Client: Which surface of the target, a farnesol dehydrogenase-like protein from Tephritidae, does this nanobody cover?

The target sequence, possibly one domain of the protein, is: MERWQNRVAAVTGASSGIGAATVKDLLKANLIVVGLARRLERMKELKSQLPAEQQKRFHAVACDVSSQESVDKAFDWIIKELGGVDILINNAGIFVAGQ

The starting nanobody is: QVQLVESGGGSVQAGGSLRLSCAASGYTFSRSLMAWFRQAPGKGDERVAVILVRKGRTNYADSVKGRFTISQDNAKNTVYLQMNSLKPEDTALYYCASLRFSYDGELQPNWGQGTQVTVSS

Predicted starting complex, target first:
Amino acid sequence: MERWQNRVAAVTGASSGIGAATVKDLLKANLIVVGLARRLERMKELKSQLPAEQQKRFHAVACDVSSQESVDKAFDWIIKELGGVDILINNAGIFVAGQ
Amino acid sequence: QVQLVESGGGSVQAGGSLRLSCAASGYTFSRSLMAWFRQAPGKGDERVAVILVRKGRTNYADSVKGRFTISQDNAKNTVYLQMNSLKPEDTALYYCASLRFSYDGELQPNWGQGTQVTVSS
Repeated sequence: MERWQNRVAAVTGASSGIGAATVKDLLKANLIVVGLARRLERMKELKSQLPAEQQKRFHAVACDVSSQESVDKAFDWIIKELGGVDILINNAGIFVAGQ
Repeated sequence: QVQLVESGGGSVQAGGSLRLSCAASGYTFSRSLMAWFRQAPGKGDERVAVILVRKGRTNYADSVKGRFTISQDNAKNTVYLQMNSLKPEDTALYYCASLRFSYDGELQPNWGQGTQVTVSS
């Protein structure tokens, strides 16, 4: 767990039942979590349900993959504000670079 | 599918320089977030440098700022890590990683096997 502390996880599907549970588990493990989706409404609702400390570490970021400009803006924000991505969670699983 | 191949590692004395290369094969290079990570014995992976290929925005770990520079050559689908003023604590397996969106909204990760850098005092 200590090696995960303050790492940045990018999560797609973050507002789904399984995705939301994953987001909560990562936040309990002290990760910074970025949820990526075209529409923010469900992710903002998830965020509002979190303890205040966890809300500070959950970022809902709009990303429309059909728009290169939207993708650029989302990644640019992640680099600028969070430094990058260490862990990826998507429908296929959890991916950590080098494993 | 994307494959990443690192090269340019080797042994160098402290104060020296090396340039690592990460050659990407695959069409999605321009939509990629590219990074260099390093793994030293007994340590977790460290994200060393990041570049958003299309826009050129970069970020560096505090431990390497001012000494390392990430850059790109889009014609060659290659990302570089210029490492100057090397220290023994920079000794590690260096590997590159990419993260891109597919059109169905899935984030797609890839990483290479790595290239060893050894810095002797």

Consultant: It covers a helix running from Q68 to L82, the neighboring strands around L88 and F95, and nearby loops. Numbering is sequential along each chain, not by an antibody scheme. All structures and changes in binding here are computed, and none is measured.

Client: The binder's G105, in CDR3, only grazes the target's V65. What does G105->L do?

Consultant: Computed binding goes down. The leucine meets the target's S66, while the binder's L99 loses the target's V85. Glycine may allow a loop shape that a bulky residue disturbs.

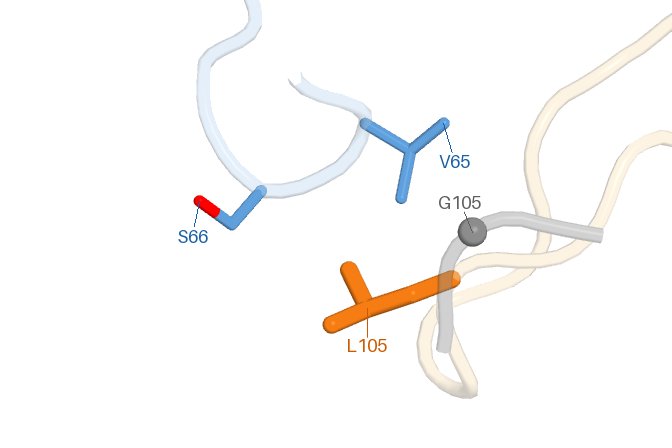
G105->L near the target's V65 and S66, with the old binder laid onto the new pose; in close-ups the old side chain is gray, the new one orange and target residues blue. Each close-up shows one of several predicted models, with close polar atoms joined by dashes; a bond that most other predictions lack is treated as absent in the text.

Client: In CDR2, R57 forms a salt bridge with the target's D76 and also lies against I79 and K80. What about R57->T?

Consultant: Predicted affinity is about the same, so the start remains the running best. Threonine hydrogen-bonds to D76 and still touches I79 and K80, apparently standing in for the charge pair.

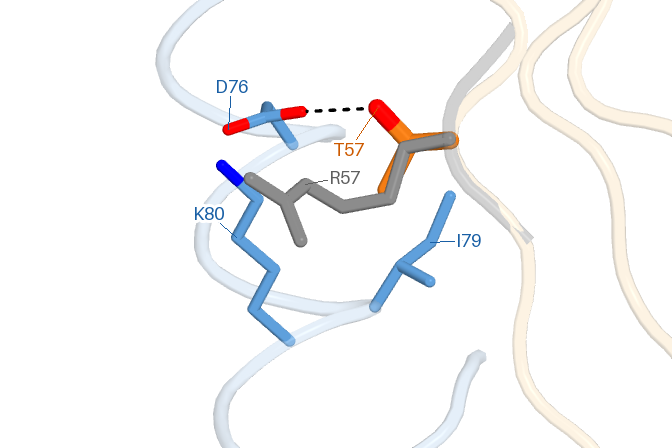
R57->T with the target's D76, I79 and K80.

Client: L33, in CDR1, rests against F75 and I79 on the target's helix. How does L33->M fare?

Consultant: The modelled interaction gets stronger, and this variant becomes the running best. Methionine keeps both contacts and adds the target's V85. Its longer, flexible chain probably fits this hydrophobic patch better. Elsewhere, the binder's R47 now lies against the target's G83, and its R57 comes close to the like charge of the target's K80.

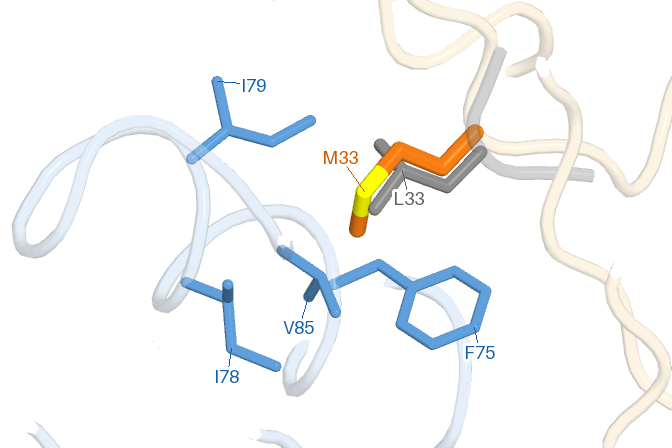
L33->M with the target's F75, I78, I79 and V85.

Client: R31, also in CDR1, touches and hydrogen-bonds to the target's Q68. What happens with R31->Q?

Consultant: Computed binding hardly moves. Glutamine only brushes Q68, which suggests that the hydrogen bond contributes little.

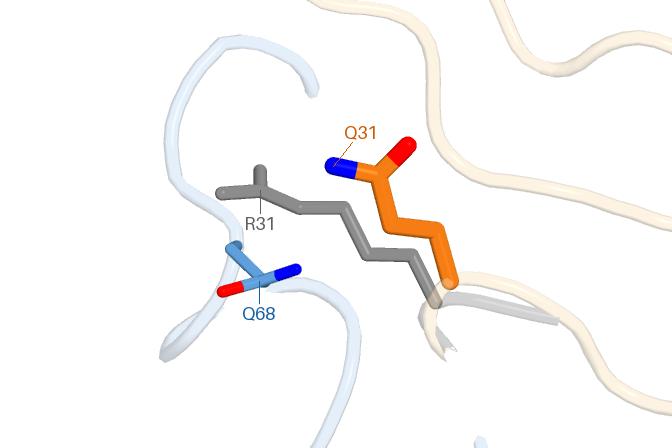
R31->Q with the target's Q68.

Client: CDR2's R54 contacts the target's Q68 and D72, making a salt bridge with the latter. And R54->Y?

Consultant: The calculation has no real preference. Tyrosine finds no lasting contact, and the binder's R31 loses its hydrogen bond to Q68. These polar links may be worth little because water competes for them.

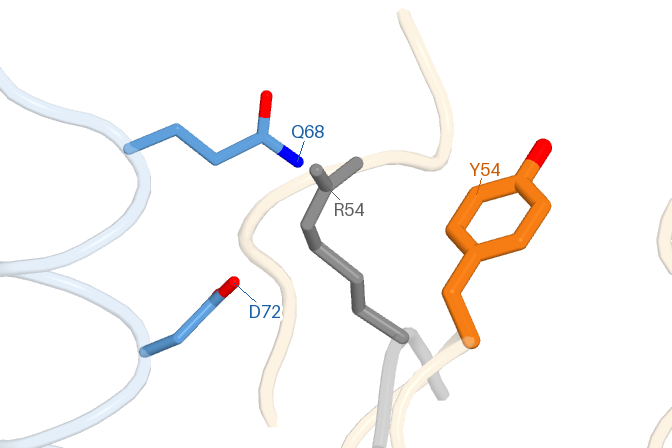
R54->Y with the target's Q68 and D72.

Client: L107, in CDR3, sits against the target's T12, F75 and L88, with a backbone hydrogen bond to N90. What does L107->T give?

Consultant: That variant is predicted to bind more weakly. Threonine merely skims the target's N90 and A92, and the binder's Y95 loses its hydrogen bond to the backbone of the target's A97. The binder's F101 and Y103 pick up the target's L88 and S66, respectively, without making up the loss. Threonine is probably too short and polar to fill the space between helix and strands.

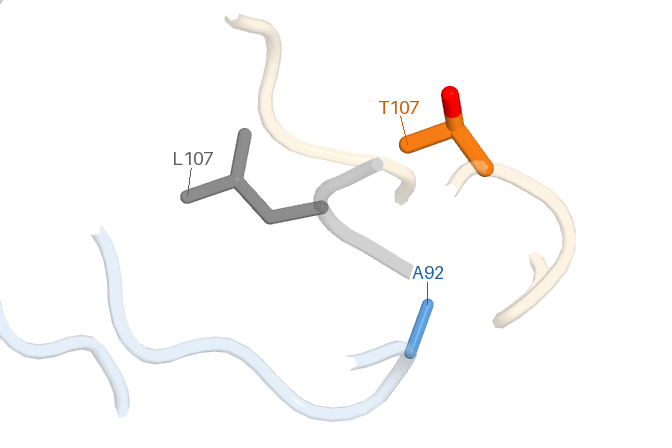
L107->T near the target's A92, with the old binder laid onto the new pose.

Client: The running best has R31 hydrogen-bonded to the target's Q68. What about R31->H?

Consultant: Predicted affinity stays level. Histidine keeps both the contact and the bond. Other contacts shuffle without net benefit: the binder's L107 gains the target's V65 and V71, for example, while its F101 trades the target's C63 for Q68.

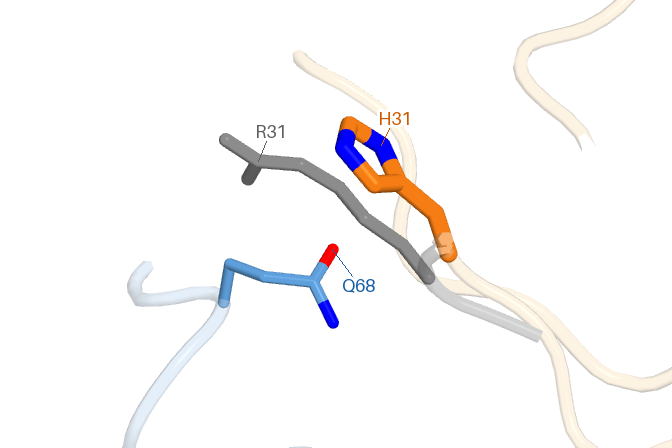
R31->H with the target's Q68.

Client: What if G105, with its faint touch on the target's V65, undergoes G105->I?

Consultant: Computed binding goes down sharply. Isoleucine makes no stable contact; the binder's E106 gains the target's N90, and its R47 stops resting against G83. The contacts don't explain so large a drop. With leucine also disfavored, the loop may need glycine's backbone freedom, which a beta-branched residue particularly restricts.

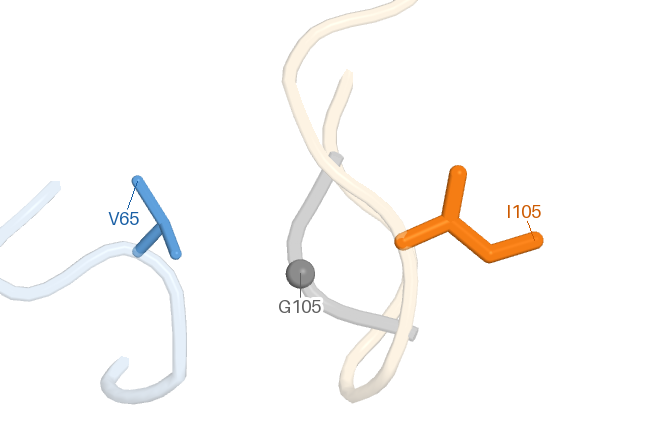
G105->I with the target's V65.

Client: R31->K keeps the charge of the arginine that bonds to the target's Q68. How does it compare?

Consultant: The modelled interaction is essentially unchanged. Lysine touches Q68 without a hydrogen bond, so that bond again looks dispensable.

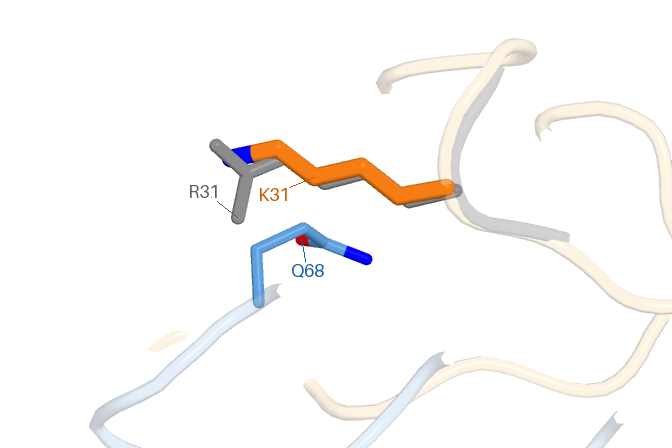
R31->K with the target's Q68.

Client: With M33 present, R57 pairs with the target's D76, touches I79 and sits by the positive K80. What does R57->T do now?

Consultant: Once more, predicted affinity holds steady. Threonine touches all of these residues and hydrogen-bonds to D76. Losing the salt bridge may be offset by that bond and by relief from the repulsion with K80.

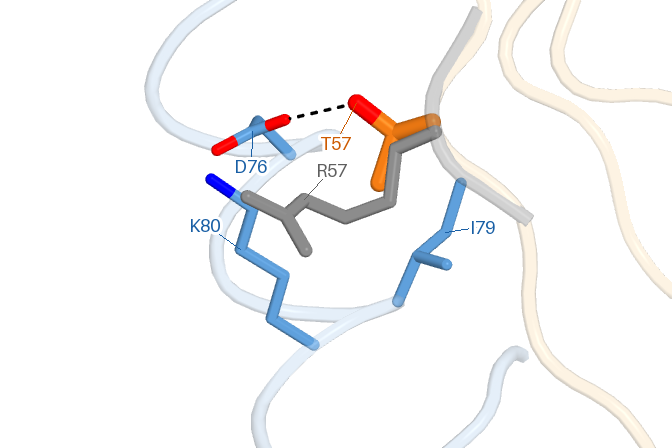
R57->T in the M33 background, with the target's D76, I79 and K80.

Client: T28, in CDR1, has no persistent contact with the target. And T28->D?

Consultant: It is neither favored nor disfavored by the calculation. Aspartate stays clear of the target too, so its charge presumably has nothing to act on.

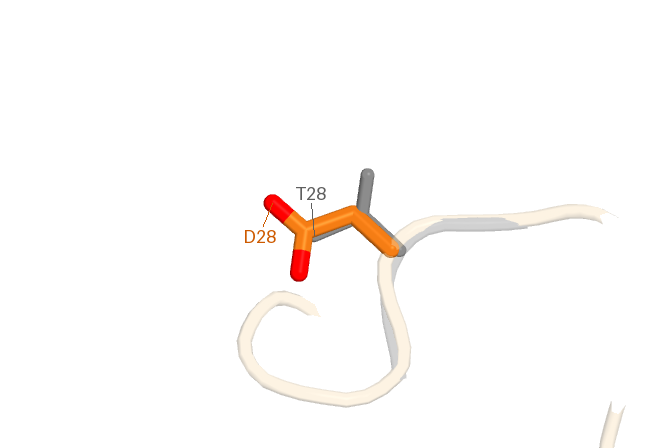
T28->D, with no target residue close enough to be drawn.

Client: K55, in CDR2, leans on the target's D72. What comes of K55->Y?

Consultant: It is strongly disfavored by the calculation, which cannot place this variant reliably on the target. That leaves no trustworthy contacts to interpret. A flexible, positive chain may suit this acidic stretch of helix better than a rigid ring, but the cause is uncertain.

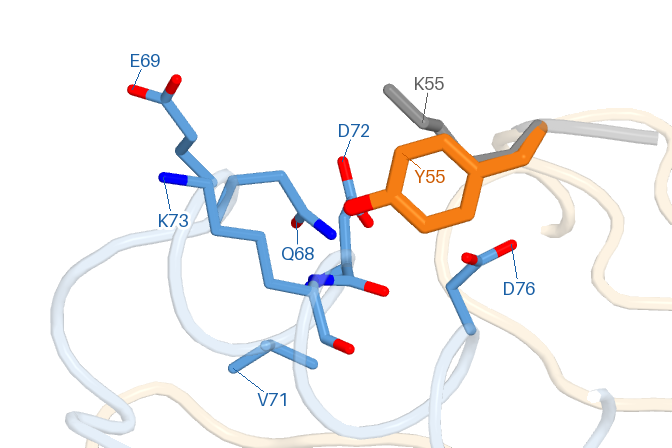
K55->Y laid onto the earlier design's pose, with the target's Q68, E69, V71, D72, K73 and D76.

Client: What about R31->N, shortening the side chain that bonds to the target's Q68?

Consultant: Computed binding stays about where it is. Asparagine only grazes the target's Q68 and F75, so length seems to matter little here.

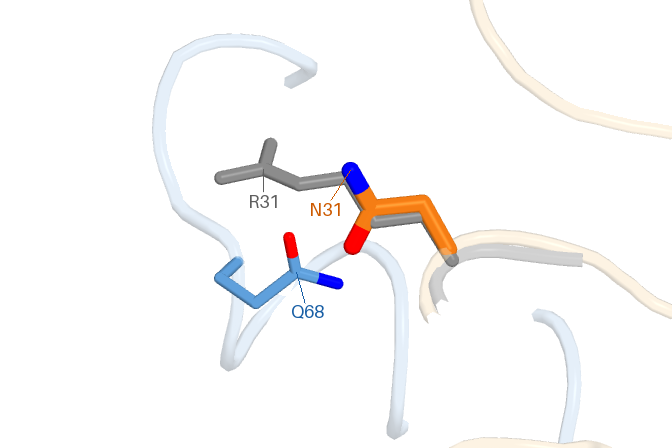
R31->N with the target's Q68.

Client: CDR3's R100 makes only glancing contact with the target's F75. What does R100->Q change?

Consultant: Predicted affinity is much the same. Glutamine touches F75 just as lightly, and the positive charge appears unnecessary.

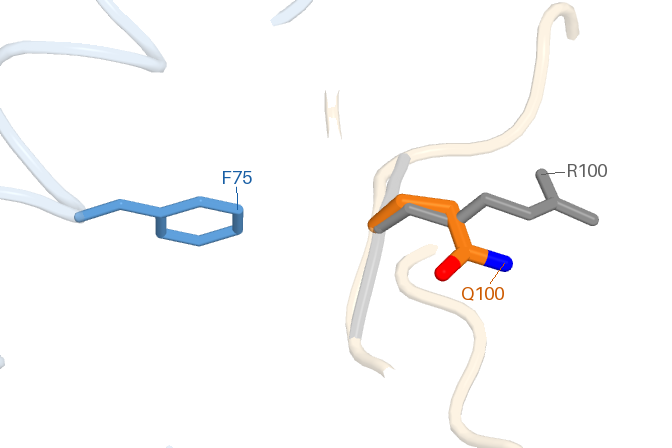
R100->Q with the target's F75.

Client: And R31->Y, which puts a large ring where arginine meets the target's Q68?

Consultant: The modelled interaction is no stronger or weaker to speak of. Tyrosine lies against Q68 without the hydrogen bond. The binder's K55 gains the target's D76, and its R57 no longer sits near the charge of K80. Position 31 seems to tolerate very different chemistries.

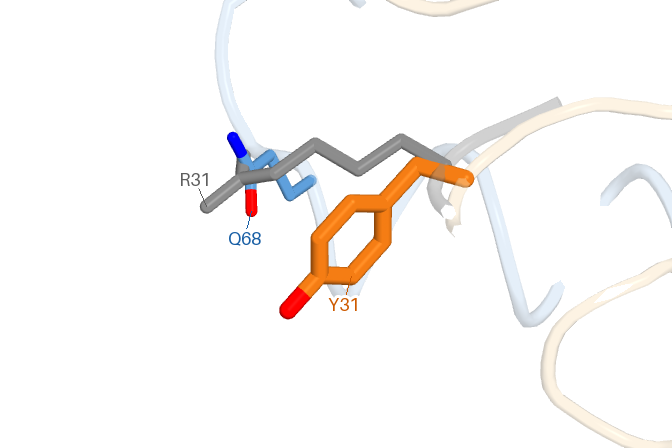
R31->Y with the target's Q68.

Client: F101, in CDR3, nestles among the target's C63, V65, V71 and F75. How does F101->Y do?

Consultant: It is predicted to bind about as tightly. Tyrosine keeps V71 and gains Q68 but leaves the others. Its hydroxyl may draw the ring toward more polar surroundings, though the contacts don't show why this costs so little.

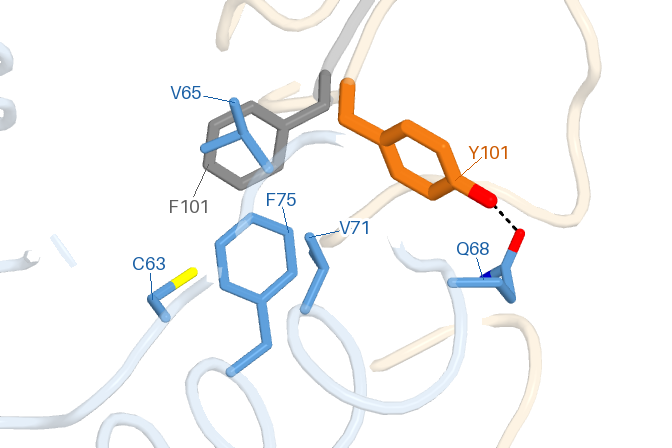
F101->Y with the target's C63, V65, Q68, V71 and F75.

Client: L52, in CDR2, lies against the target's F75 and D76. What is the effect of L52->E?

Consultant: Predicted affinity is lower. Glutamate touches the target's F75 and I79 but brings its negative charge close to D72. That repulsion, along with placing a charge against hydrophobic residues, probably outweighs a new hydrogen bond from the binder's R31 to the backbone of the target's V65.

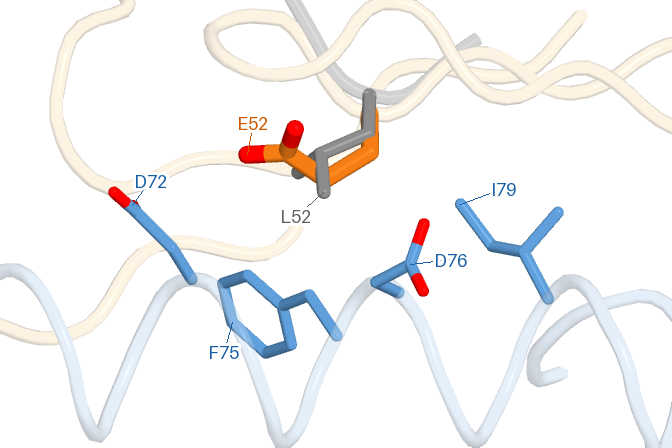
L52->E with the target's D72, F75, D76 and I79.

Client: P109, in CDR3, contacts the target's L88 and F95. What about P109->Y?

Consultant: Computed binding goes up, making this the running best. Tyrosine gives up F95, but lies against the target's V85, L88 and A97 and hydrogen-bonds to the backbone of V85. The binder's framework Y95 also gains a bond to the backbone of the target's G98. Tyrosine likely suits this spot because it can both cover hydrophobic surface and reach a polar backbone group.

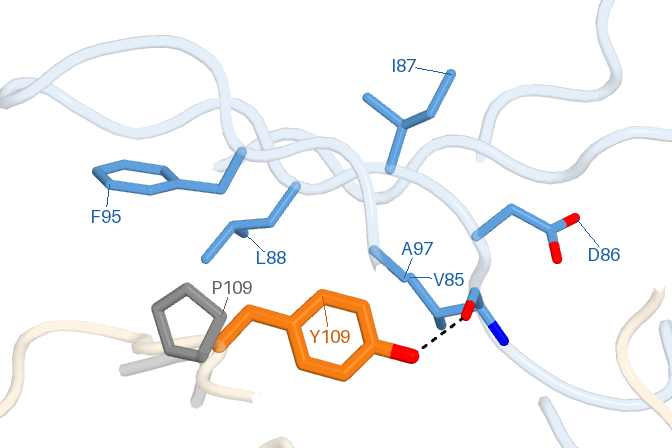
P109->Y with the target's V85, D86, I87, L88, F95 and A97.

Client: Which design comes out best overall?

Consultant: The one carrying L33->M + P109->Y. It is predicted to bind far more tightly than the start, with a confidently modelled interface in which M33 lies against the target's F75, I78 and I79.

Its sequence is: QVQLVESGGGSVQAGGSLRLSCAASGYTFSRSMMAWFRQAPGKGDERVAVILVRKGRTNYADSVKGRFTISQDNAKNTVYLQMNSLKPEDTALYYCASLRFSYDGELQYNWGQGTQVTVSS

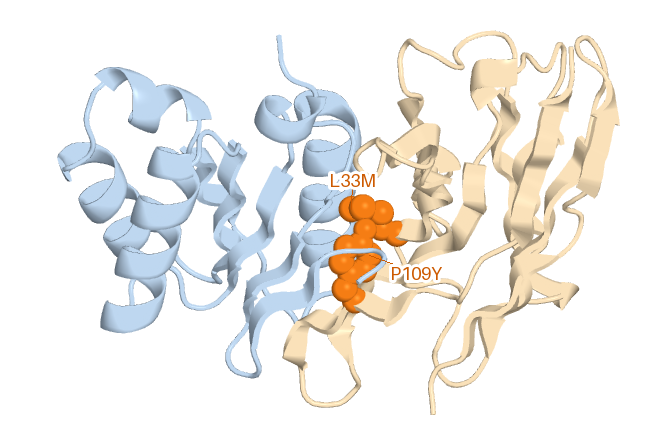
The whole final complex, with the target pale blue, the binder pale orange and the side chains that differ from the start as orange spheres.

Client: So what does this target want from a binder?

Consultant: The predictions favor hydrophobic coverage of the target's F75, I79, V85 and L88. On the binder, that means flexible methionine at 33, leucine at 52 and 107, and tyrosine at 109 for its ring and its bond to the target's backbone. Either phenylalanine or tyrosine serves at 101. The framework also contributes contacts, untested by mutation: R47 pairs with the target's D86, while Y95 and W111 cover the region around the target's A97.

The polar rim is more forgiving, and the substitutions tried at binder positions 28, 31, 54, 57 and 100 leave computed binding about level. The predictions favor keeping G105 and, less certainly, K55. They argue against bulky aliphatic residues at 105, tyrosine at 55, a short polar residue at 107, and a negative charge at 52 beside the target's acidic helix.